# Fitting a minibinder to a phycobilisome protein

How does a small helical protein cover an oily surface while also accommodating the charged side chains and exposed backbone around it? That is the problem posed by this site on a phycobilisome protein from Leptolyngbyaceae.

Target sequence: MTPVIESLFDEADSRYLKPPALKEVTTYVASLTERVSAYRLMRDRELKIMQTVADHLTASLPDESISRIEQTLKMAILILRHSSMAMLMEDANYLEERFLPYLRETREIHATESVDTLLYPALRNQLNQLFNDRQLALLTPYLDQAQRVLISNVVDVDESLLTMSGMF

Starting binder, 83 residues: MDADELEDYFESLVDAAIKNPDKSVKYILEFLERFIDFMLEIVDSDDDDDSEDLEGLEEIDEYFIAFLYFFHDLIDDDDDDDD

Predicted complex (target, then binder):
């Protein structure tokens, strides 16, 4: 269920978890109450977060299509929900398998790149105001996965491959 | 399943692990999987009983951590490297 945690058991003898694996399992279990609290706080505040973000985007982009802003806000809700579940499970692949391909496809179809670059700072500002530092540390790795998609270029650019070839 | 029934299940896994220490990692994984399922049941519920669910989660969390260290400490200390 959590690939990182499950891999610790794949390496284990039937009798005994090695000390590093035991520490990782213990750390995860000890964090679960805070993870559940953070998950529920996100669900309880979703509407207020999204109202504030929507007001910010419409004020900052008065010439932008209402349809693009609405599409970006729908994706933001899904980012919050999927990131919260990935955080709860401590599963870094959850977003990549379940959500990020859909986010990439939808960005191409609705051409929301300009709105997306304003979305994430607005979301992050709201989350920083609502969550304590421990809760933010739990959520941040998964929010960062989504951020990397939101700021990526829709055009397929292989500039790193050109640099690696040493020709340019 | 309520929290009392879940605690009874976890106690049975502890008893099984004590009786069969060569399979302790299997019982730890079963404990963890059922504990994660309990957490997901709490989270998927839209009910307003948050305080009792969180207290149950905290108690099982502490019980599981105590079990992990108690059982591994017992097995490690019985290693024969200093005989």
């Amino acid at each position: 269920m959590t690939p990182v945690i499950e891999s610790l058991f794949d390496e284990a003898d039937s009798r005994y978890l090695k000390p590093p694996a035991l520490k990782e399992v213990t750390t995860y279990v000890a964090s679960l109450t805070e993870r559940v609290s953070a998950y529920r706080l996100m669900r309880d505040r979703e509407l207020k977060i999204m109202q504030t973000v929507a007001d910010h985007l419409t004020a900052s982009l008065p010439d932008e299509s209402i349809s693009r802003i609405e599409q970006t806000l729908k994706m933001a809700i899904l980012i919050l929900r999927h990131s919260s579940m990935a955080m709860l499970m401590e599963d870094a692949n959850y977003l990549e398998e379940r959500f990020l391909p859909y986010l990439r496809e939808t960005r191409e179809i609705h051409a929301t790149e300009s709105v997306d670059t304003l979305l994430y700072p607005a979301l992050r500002n709201q989350l920083n105001q609502l969550f304590n530092d421990r809760q933010l540390a739990l959520l941040t790795p998964y929010l960062d996965q989504a951020q990397r998609v939101l700021i990526s270029n829709v055009v397929d650019v292989d500039e790193s491959l050109l640099t690696m070839s040493g020709m340019f | 399943m309520d929290a009392d029934e879940l605690e009874d299940y976890f106690e049975s896994l502890v008893d099984a692990a004590i009786k069969n220490p060569d399979k302790s990692v299997k019982y730890i994984l079963e404990f963890l999987e059922r504990f994660i399922d309990f957490m997901l049941e709490i989270v998927d519920s839209d009910d307003d009983d948050d305080s009792e669910d969180l207290e149950g989660l905290e108690e099982i969390d502490e019980y599981f951590i105590a079990f992990l260290y108690f059982f591994h400490d017992l097995i490690d200390d019985d290693d024969d490297d200093d005989d």

All structures and binding outcomes here come from computation, and none has been measured. Each mutant is built on the running best and compared with it.

## 1. L32F

Binder L32, in helix 2, rests against target F9. Is L32F predicted to weaken or strengthen the grip?

It strengthens it. The ring reaches target T2, I5, Y28 and V29, probably covering more nonpolar surface. L32F is carried forward.

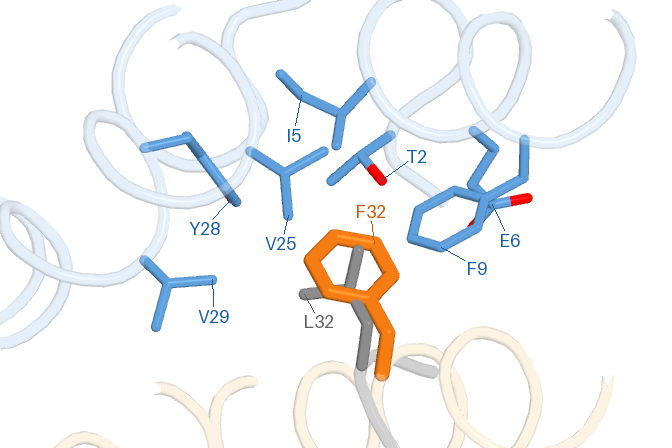
L32F near target I5, F9, Y28 and V29, with the old side chain gray, the new one orange and target residues blue. In every panel, a dashed line is a polar contact in that particular model; only those that persist from model to model count as bonds in the text.

## 2. D50E+D61S

In binder helix 3, D50 forms a salt bridge with target R40, and D61 lies against target V29. Does D50E+D61S make the modelled association less stable?

No, it becomes more stable, and both mutations stay. E50 touches R40 without the bridge, S61 grazes V29, and binder E58 gains a hydrogen bond to target T33. Removing charge beside a valine may help, but neither mutation is tested alone.

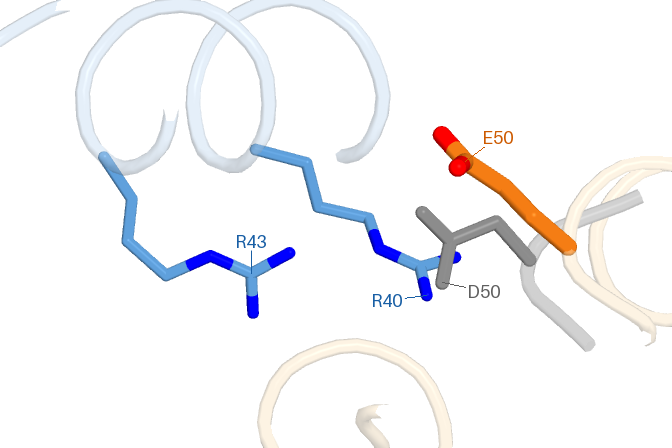
D50E with target R40 and R43.

## 3. D22T+I42Y

The backbone of binder loop residue D22 hydrogen-bonds to target S14, while binder I42 only brushes target V36 and R40. Does D22T+I42Y lose or gain predicted affinity?

It loses a great deal. T22 keeps the bond and Y42 adds a backbone bond to R40, though a few contacts elsewhere disappear. The contacts do not single out a cause.

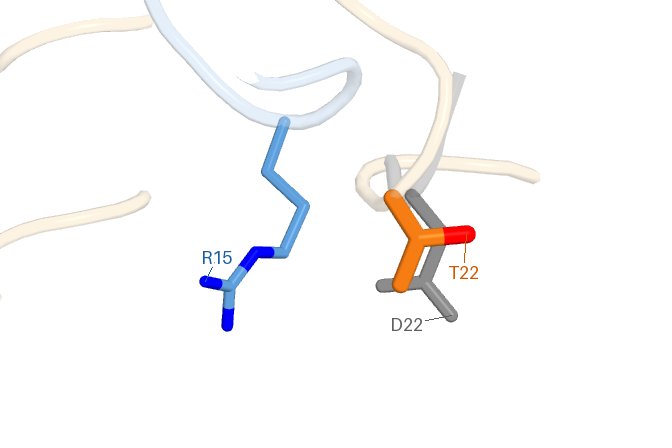
D22T beside target R15.

## 4. F71Y

Binder F71, in helix 3, has no lasting target contact. What is the computed verdict on F71Y?

Favorable: binding is stronger. The added hydroxyl probably supplies the new hydrogen bond to the backbone of target R15, and binder Y69 gains one to target T26. F71Y joins the running best.

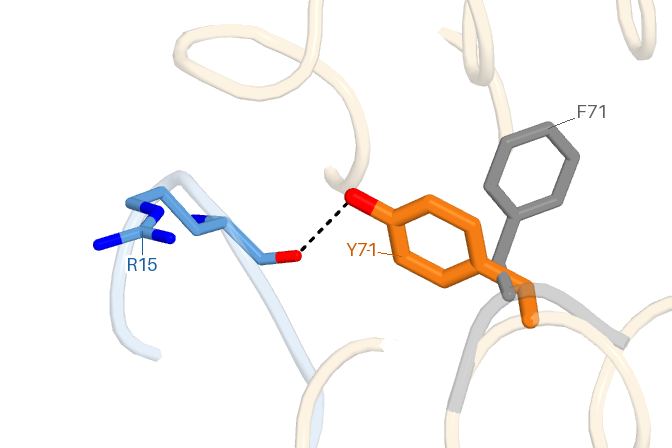
F71Y beside target R15.

## 5. D53Y+Y69F

Binder D53 pairs with target R40, and binder Y69 touches target L22 and hydrogen-bonds to T26. Should we expect D53Y+Y69F to bind better or worse?

Neither, so it is set aside. Both polar links vanish while F69 keeps its packing, suggesting that those links are dispensable.

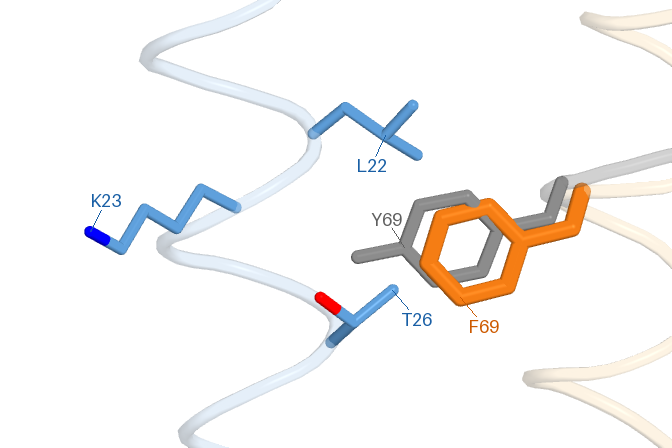
Y69F with target L22, K23 and T26.

## 6. L57F+I65K

Binder L57 sits against target L32 and V36, and binder I65 against target T26, V29 and A30. Does L57F+I65K loosen or tighten the predicted grip?

It loosens it sharply. F57 keeps its partners, K65 retains only A30, and the binder's backbone bonds to target S14 disappear. Charge on a nonpolar patch is a plausible cause, though the larger ring could contribute.

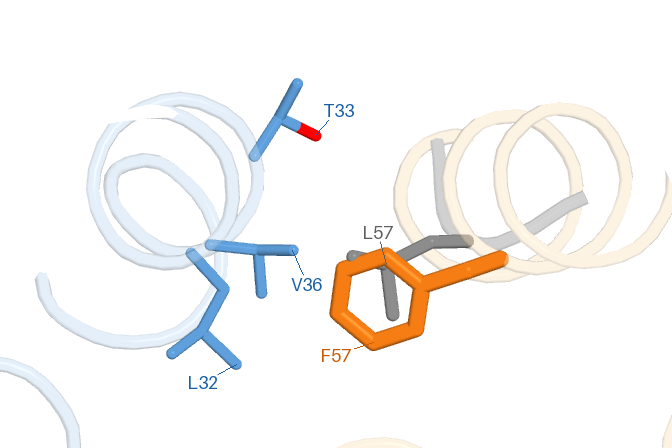
L57F with target L32, T33 and V36.

## 7. V25L

Binder V25 nestles between target F9 and the loop around S14, bonding to that serine's backbone. Does V25L destabilize the modelled complex?

No, stability is about the same, and valine stays. Leucine reaches target L17, but backbone bonds to S14 are lost. Binder E50's new salt bridges to target R40 and R43 may compensate.

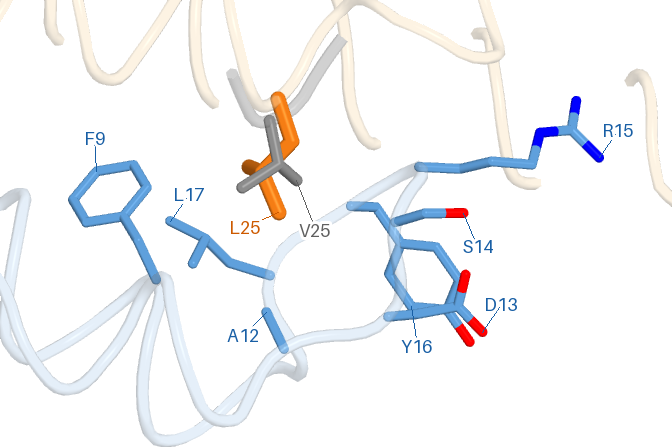
V25L with target F9 and loop residues A12 to L17.

## 8. I28L+L40P

In binder helix 2, I28 contacts target F9, and L40 skims target L88 and M89. Does predicted affinity fall or rise with I28L+L40P?

It falls steeply, and the binder finds no reliable placement. Proline lacks the backbone NH a helix needs, making it the likelier cause, although I28L is not tested separately.

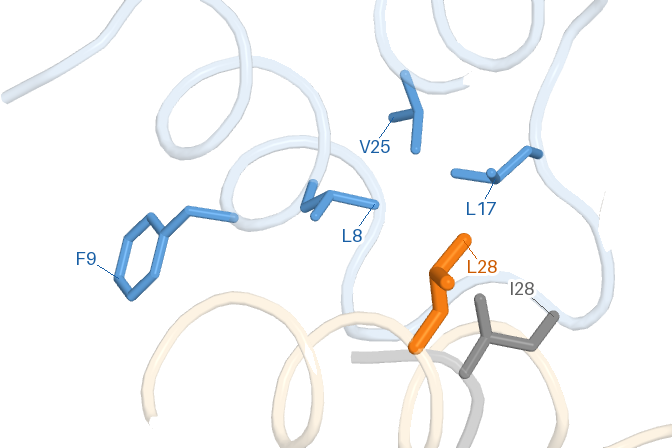
I28L with target L8, F9, L17 and V25.

## 9. H72N

Binder H72 touches target Y16, L17 and L22 and hydrogen-bonds to L17's backbone. How does H72N fare in the computation?

Binding shows no real change, and histidine stays. Asparagine keeps the bond and most of the packing, so the ring seems unnecessary.

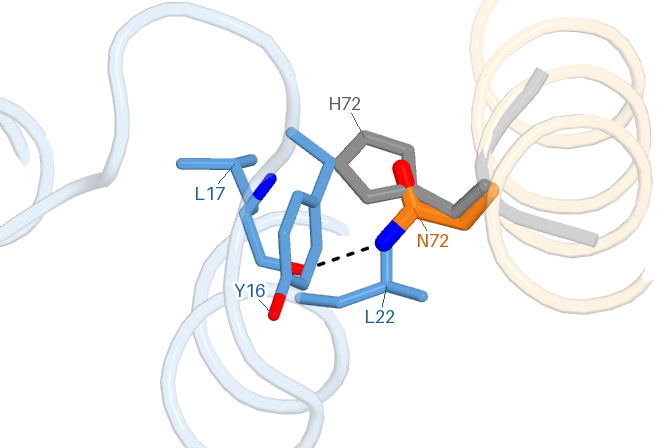
H72N with target Y16, L17 and L22.

## 10. F32G

Binder F32 now lies among target T2, I5, E6, F9, Y28 and V29. Is F32G expected to bind better or worse?

Far worse. Glycine holds none of these contacts, and the backbone bonds to target S14 go too. It probably leaves a cavity and makes the helix more flexible.

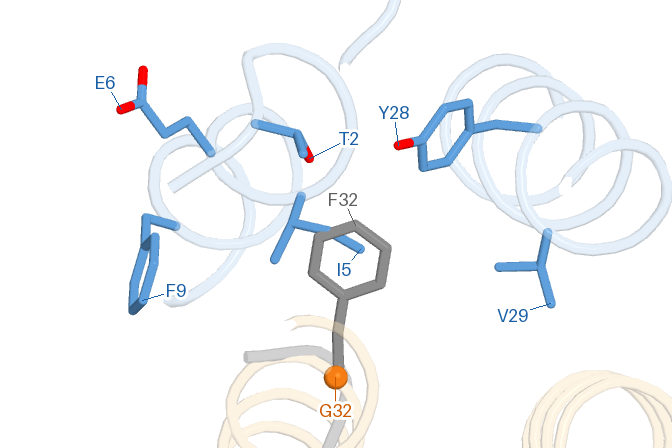
F32G with target I5, F9, Y28 and V29.

## 11. F32L

F32L returns leucine to that same patch, around target I5 and F9. Does it weaken or strengthen the predicted grip?

Neither, and phenylalanine stays. Leucine touches target V4, I5 and V25, while contacts along the target loop rearrange. The ring's earlier advantage may therefore depend on the rest of the binder.

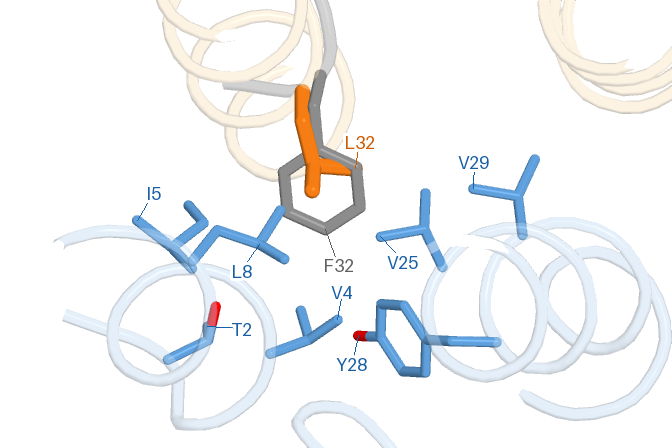
F32L with target V4, I5 and V25.

## 12. D76K

Binder D76, in helix 3 near the acidic tail, makes no steady contact with the target. Does D76K make the computed association less stable?

No, it becomes more stable, and D76K is kept. Lysine makes no steady contact either, although binder E50 gains a salt bridge to target R40 as D53 loses one. Reduced repulsion within this acidic binder is one possible, indirect explanation.

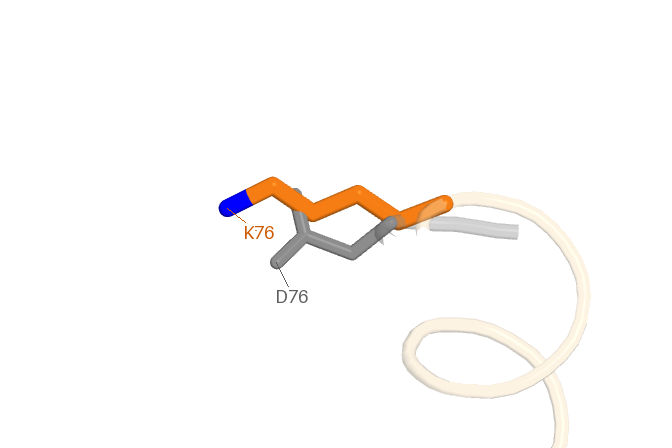
D76K, with no target residue close enough to draw.

## 13. Y69L

Binder Y69 leans on target L22 and T26, hydrogen-bonding to the latter. Does Y69L lose or gain modelled affinity?

It does neither and is not adopted. Leucine touches only L22, again suggesting that the bond to T26 is optional.

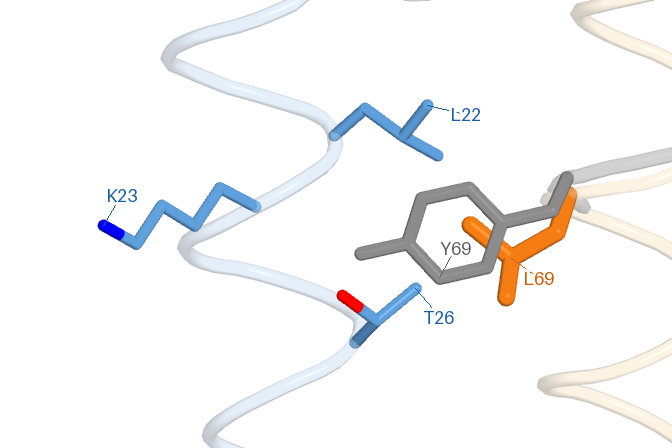
Y69L with target L22, K23 and T26.

## 14. I36F

Binder I36, in helix 2, fits against target T2 and Y28. What is the predicted verdict on I36F?

Unfavorable: binding is much weaker. The ring touches target M1 and T2 but loses Y28, and neighboring binder residues also meet M1. It may be too bulky to settle where isoleucine does.

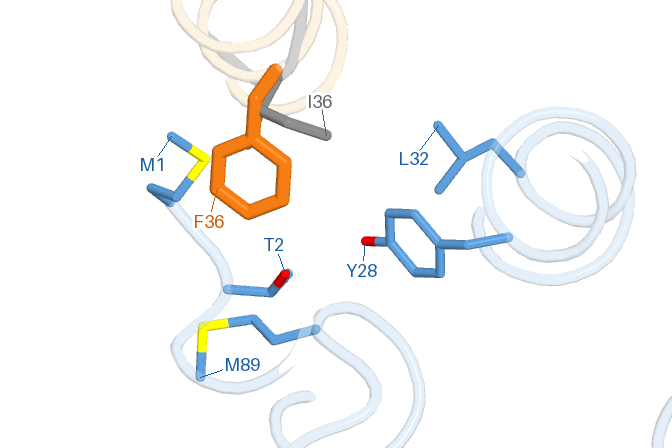
I36F with target M1, T2, Y28 and M89.

## 15. V43A

Binder V43 contacts target V36, Y39 and L88, and its backbone bonds to target R43. Does V43A leave computed binding better or worse?

About equal, so valine remains. Alanine loses the bond but touches the same nonpolar partners, so a small side chain apparently suffices.

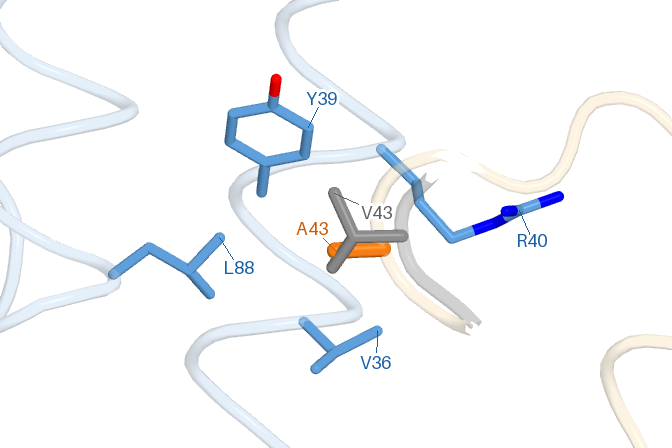
V43A with target V36, Y39, R40 and L88.

## 16. K26D+I36F

Binder K26 has no regular target partner, while binder I36 meets target T2 and Y28. Is K26D+I36F expected to weaken or strengthen the grip?

It weakens it greatly. D26 finds no steady partner, and F36 again trades Y28 for target M1. I36F alone produces a similarly large loss, so it probably explains this one.

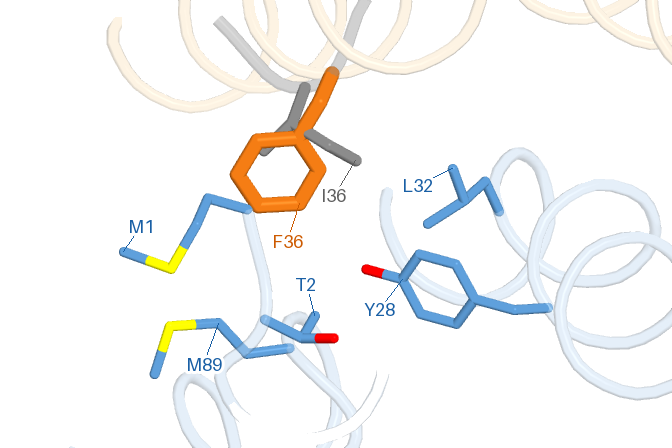
I36F, in the double mutant, with target M1, T2, Y28 and M89.

## 17. V25L+I36F

Binder V25 lies along target F9 and the S14 loop, and binder I36 against target T2 and Y28. Does V25L+I36F destabilize the predicted complex?

Yes, severely. L25 touches only target F9 and L17, the S14 bonds disappear, and F36 again misses Y28. Since V25L was tolerated earlier, I36F is the likely cause.

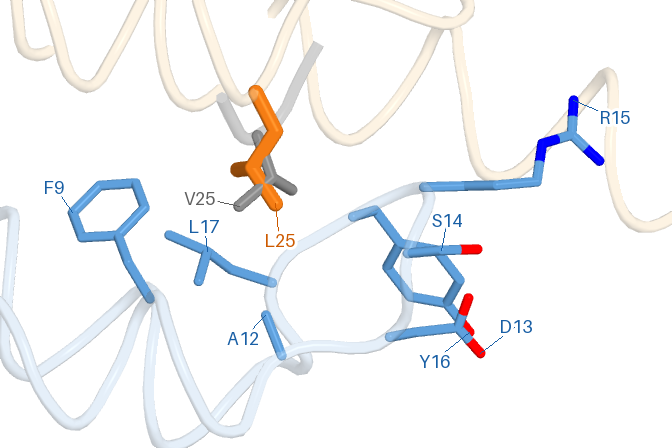
V25L with target F9 and loop residues A12 to L17.

## 18. K26D

Binder K26, in helix 2, holds no steady target contact. Does K26D alone lose or gain predicted affinity?

Neither, and lysine stays. Aspartate also makes no steady contact, which probably explains why reversing the charge matters little.

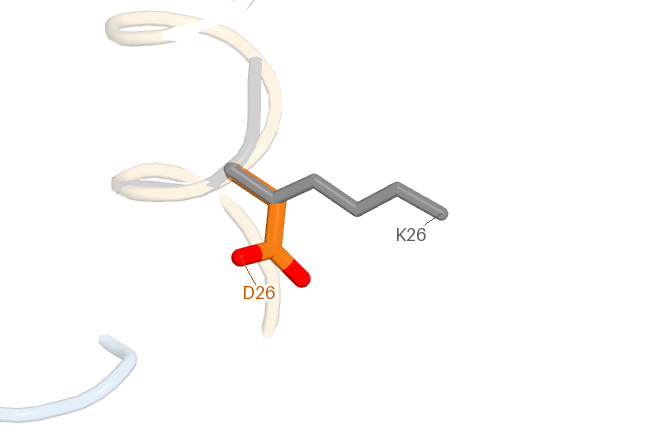
K26D, with no target residue near enough to show.

## What this target wants

The best design carries L32F+D50E+D61S+F71Y+D76K. It is predicted to bind far better than the start, with a confidently modelled interface.

Its sequence: MDADELEDYFESLVDAAIKNPDKSVKYILEFFERFIDFMLEIVDSDDDDESEDLEGLEEISEYFIAFLYFYHDLIKDDDDDDD

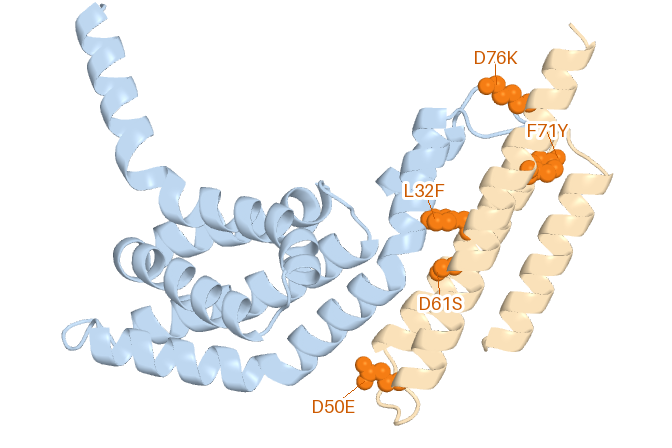
The final complex, with the target pale blue, the binder pale orange and side chains that differ from the start as orange spheres.

The predictions favor a well-fitted hydrophobic core. Binder position 32 needs a substantial nonpolar side chain, phenylalanine or possibly leucine, against target I5 and its neighbors. Position 36 prefers isoleucine to phenylalanine beside target Y28. Binder L57 and I65 cover target L32 and V29 and are best retained, though they are only tested together.

Around that core, the models favor backbone bonds from binder positions 22, 24 and 25 to target S14, and an acidic residue near target R40. Tyrosine is preferred at binder 71, although its bond to target R15 does not persist in the final model. Lysine at 76 and the E50 and S61 pair also improve predicted binding. Binder positions 26, 43, 69 and 72 tolerate the substitutions tried.

The predictions argue against glycine at binder 32 and phenylalanine at 36. With less certainty, they also discourage proline within helix 2, charge at 65, and the D22T+I42Y combination.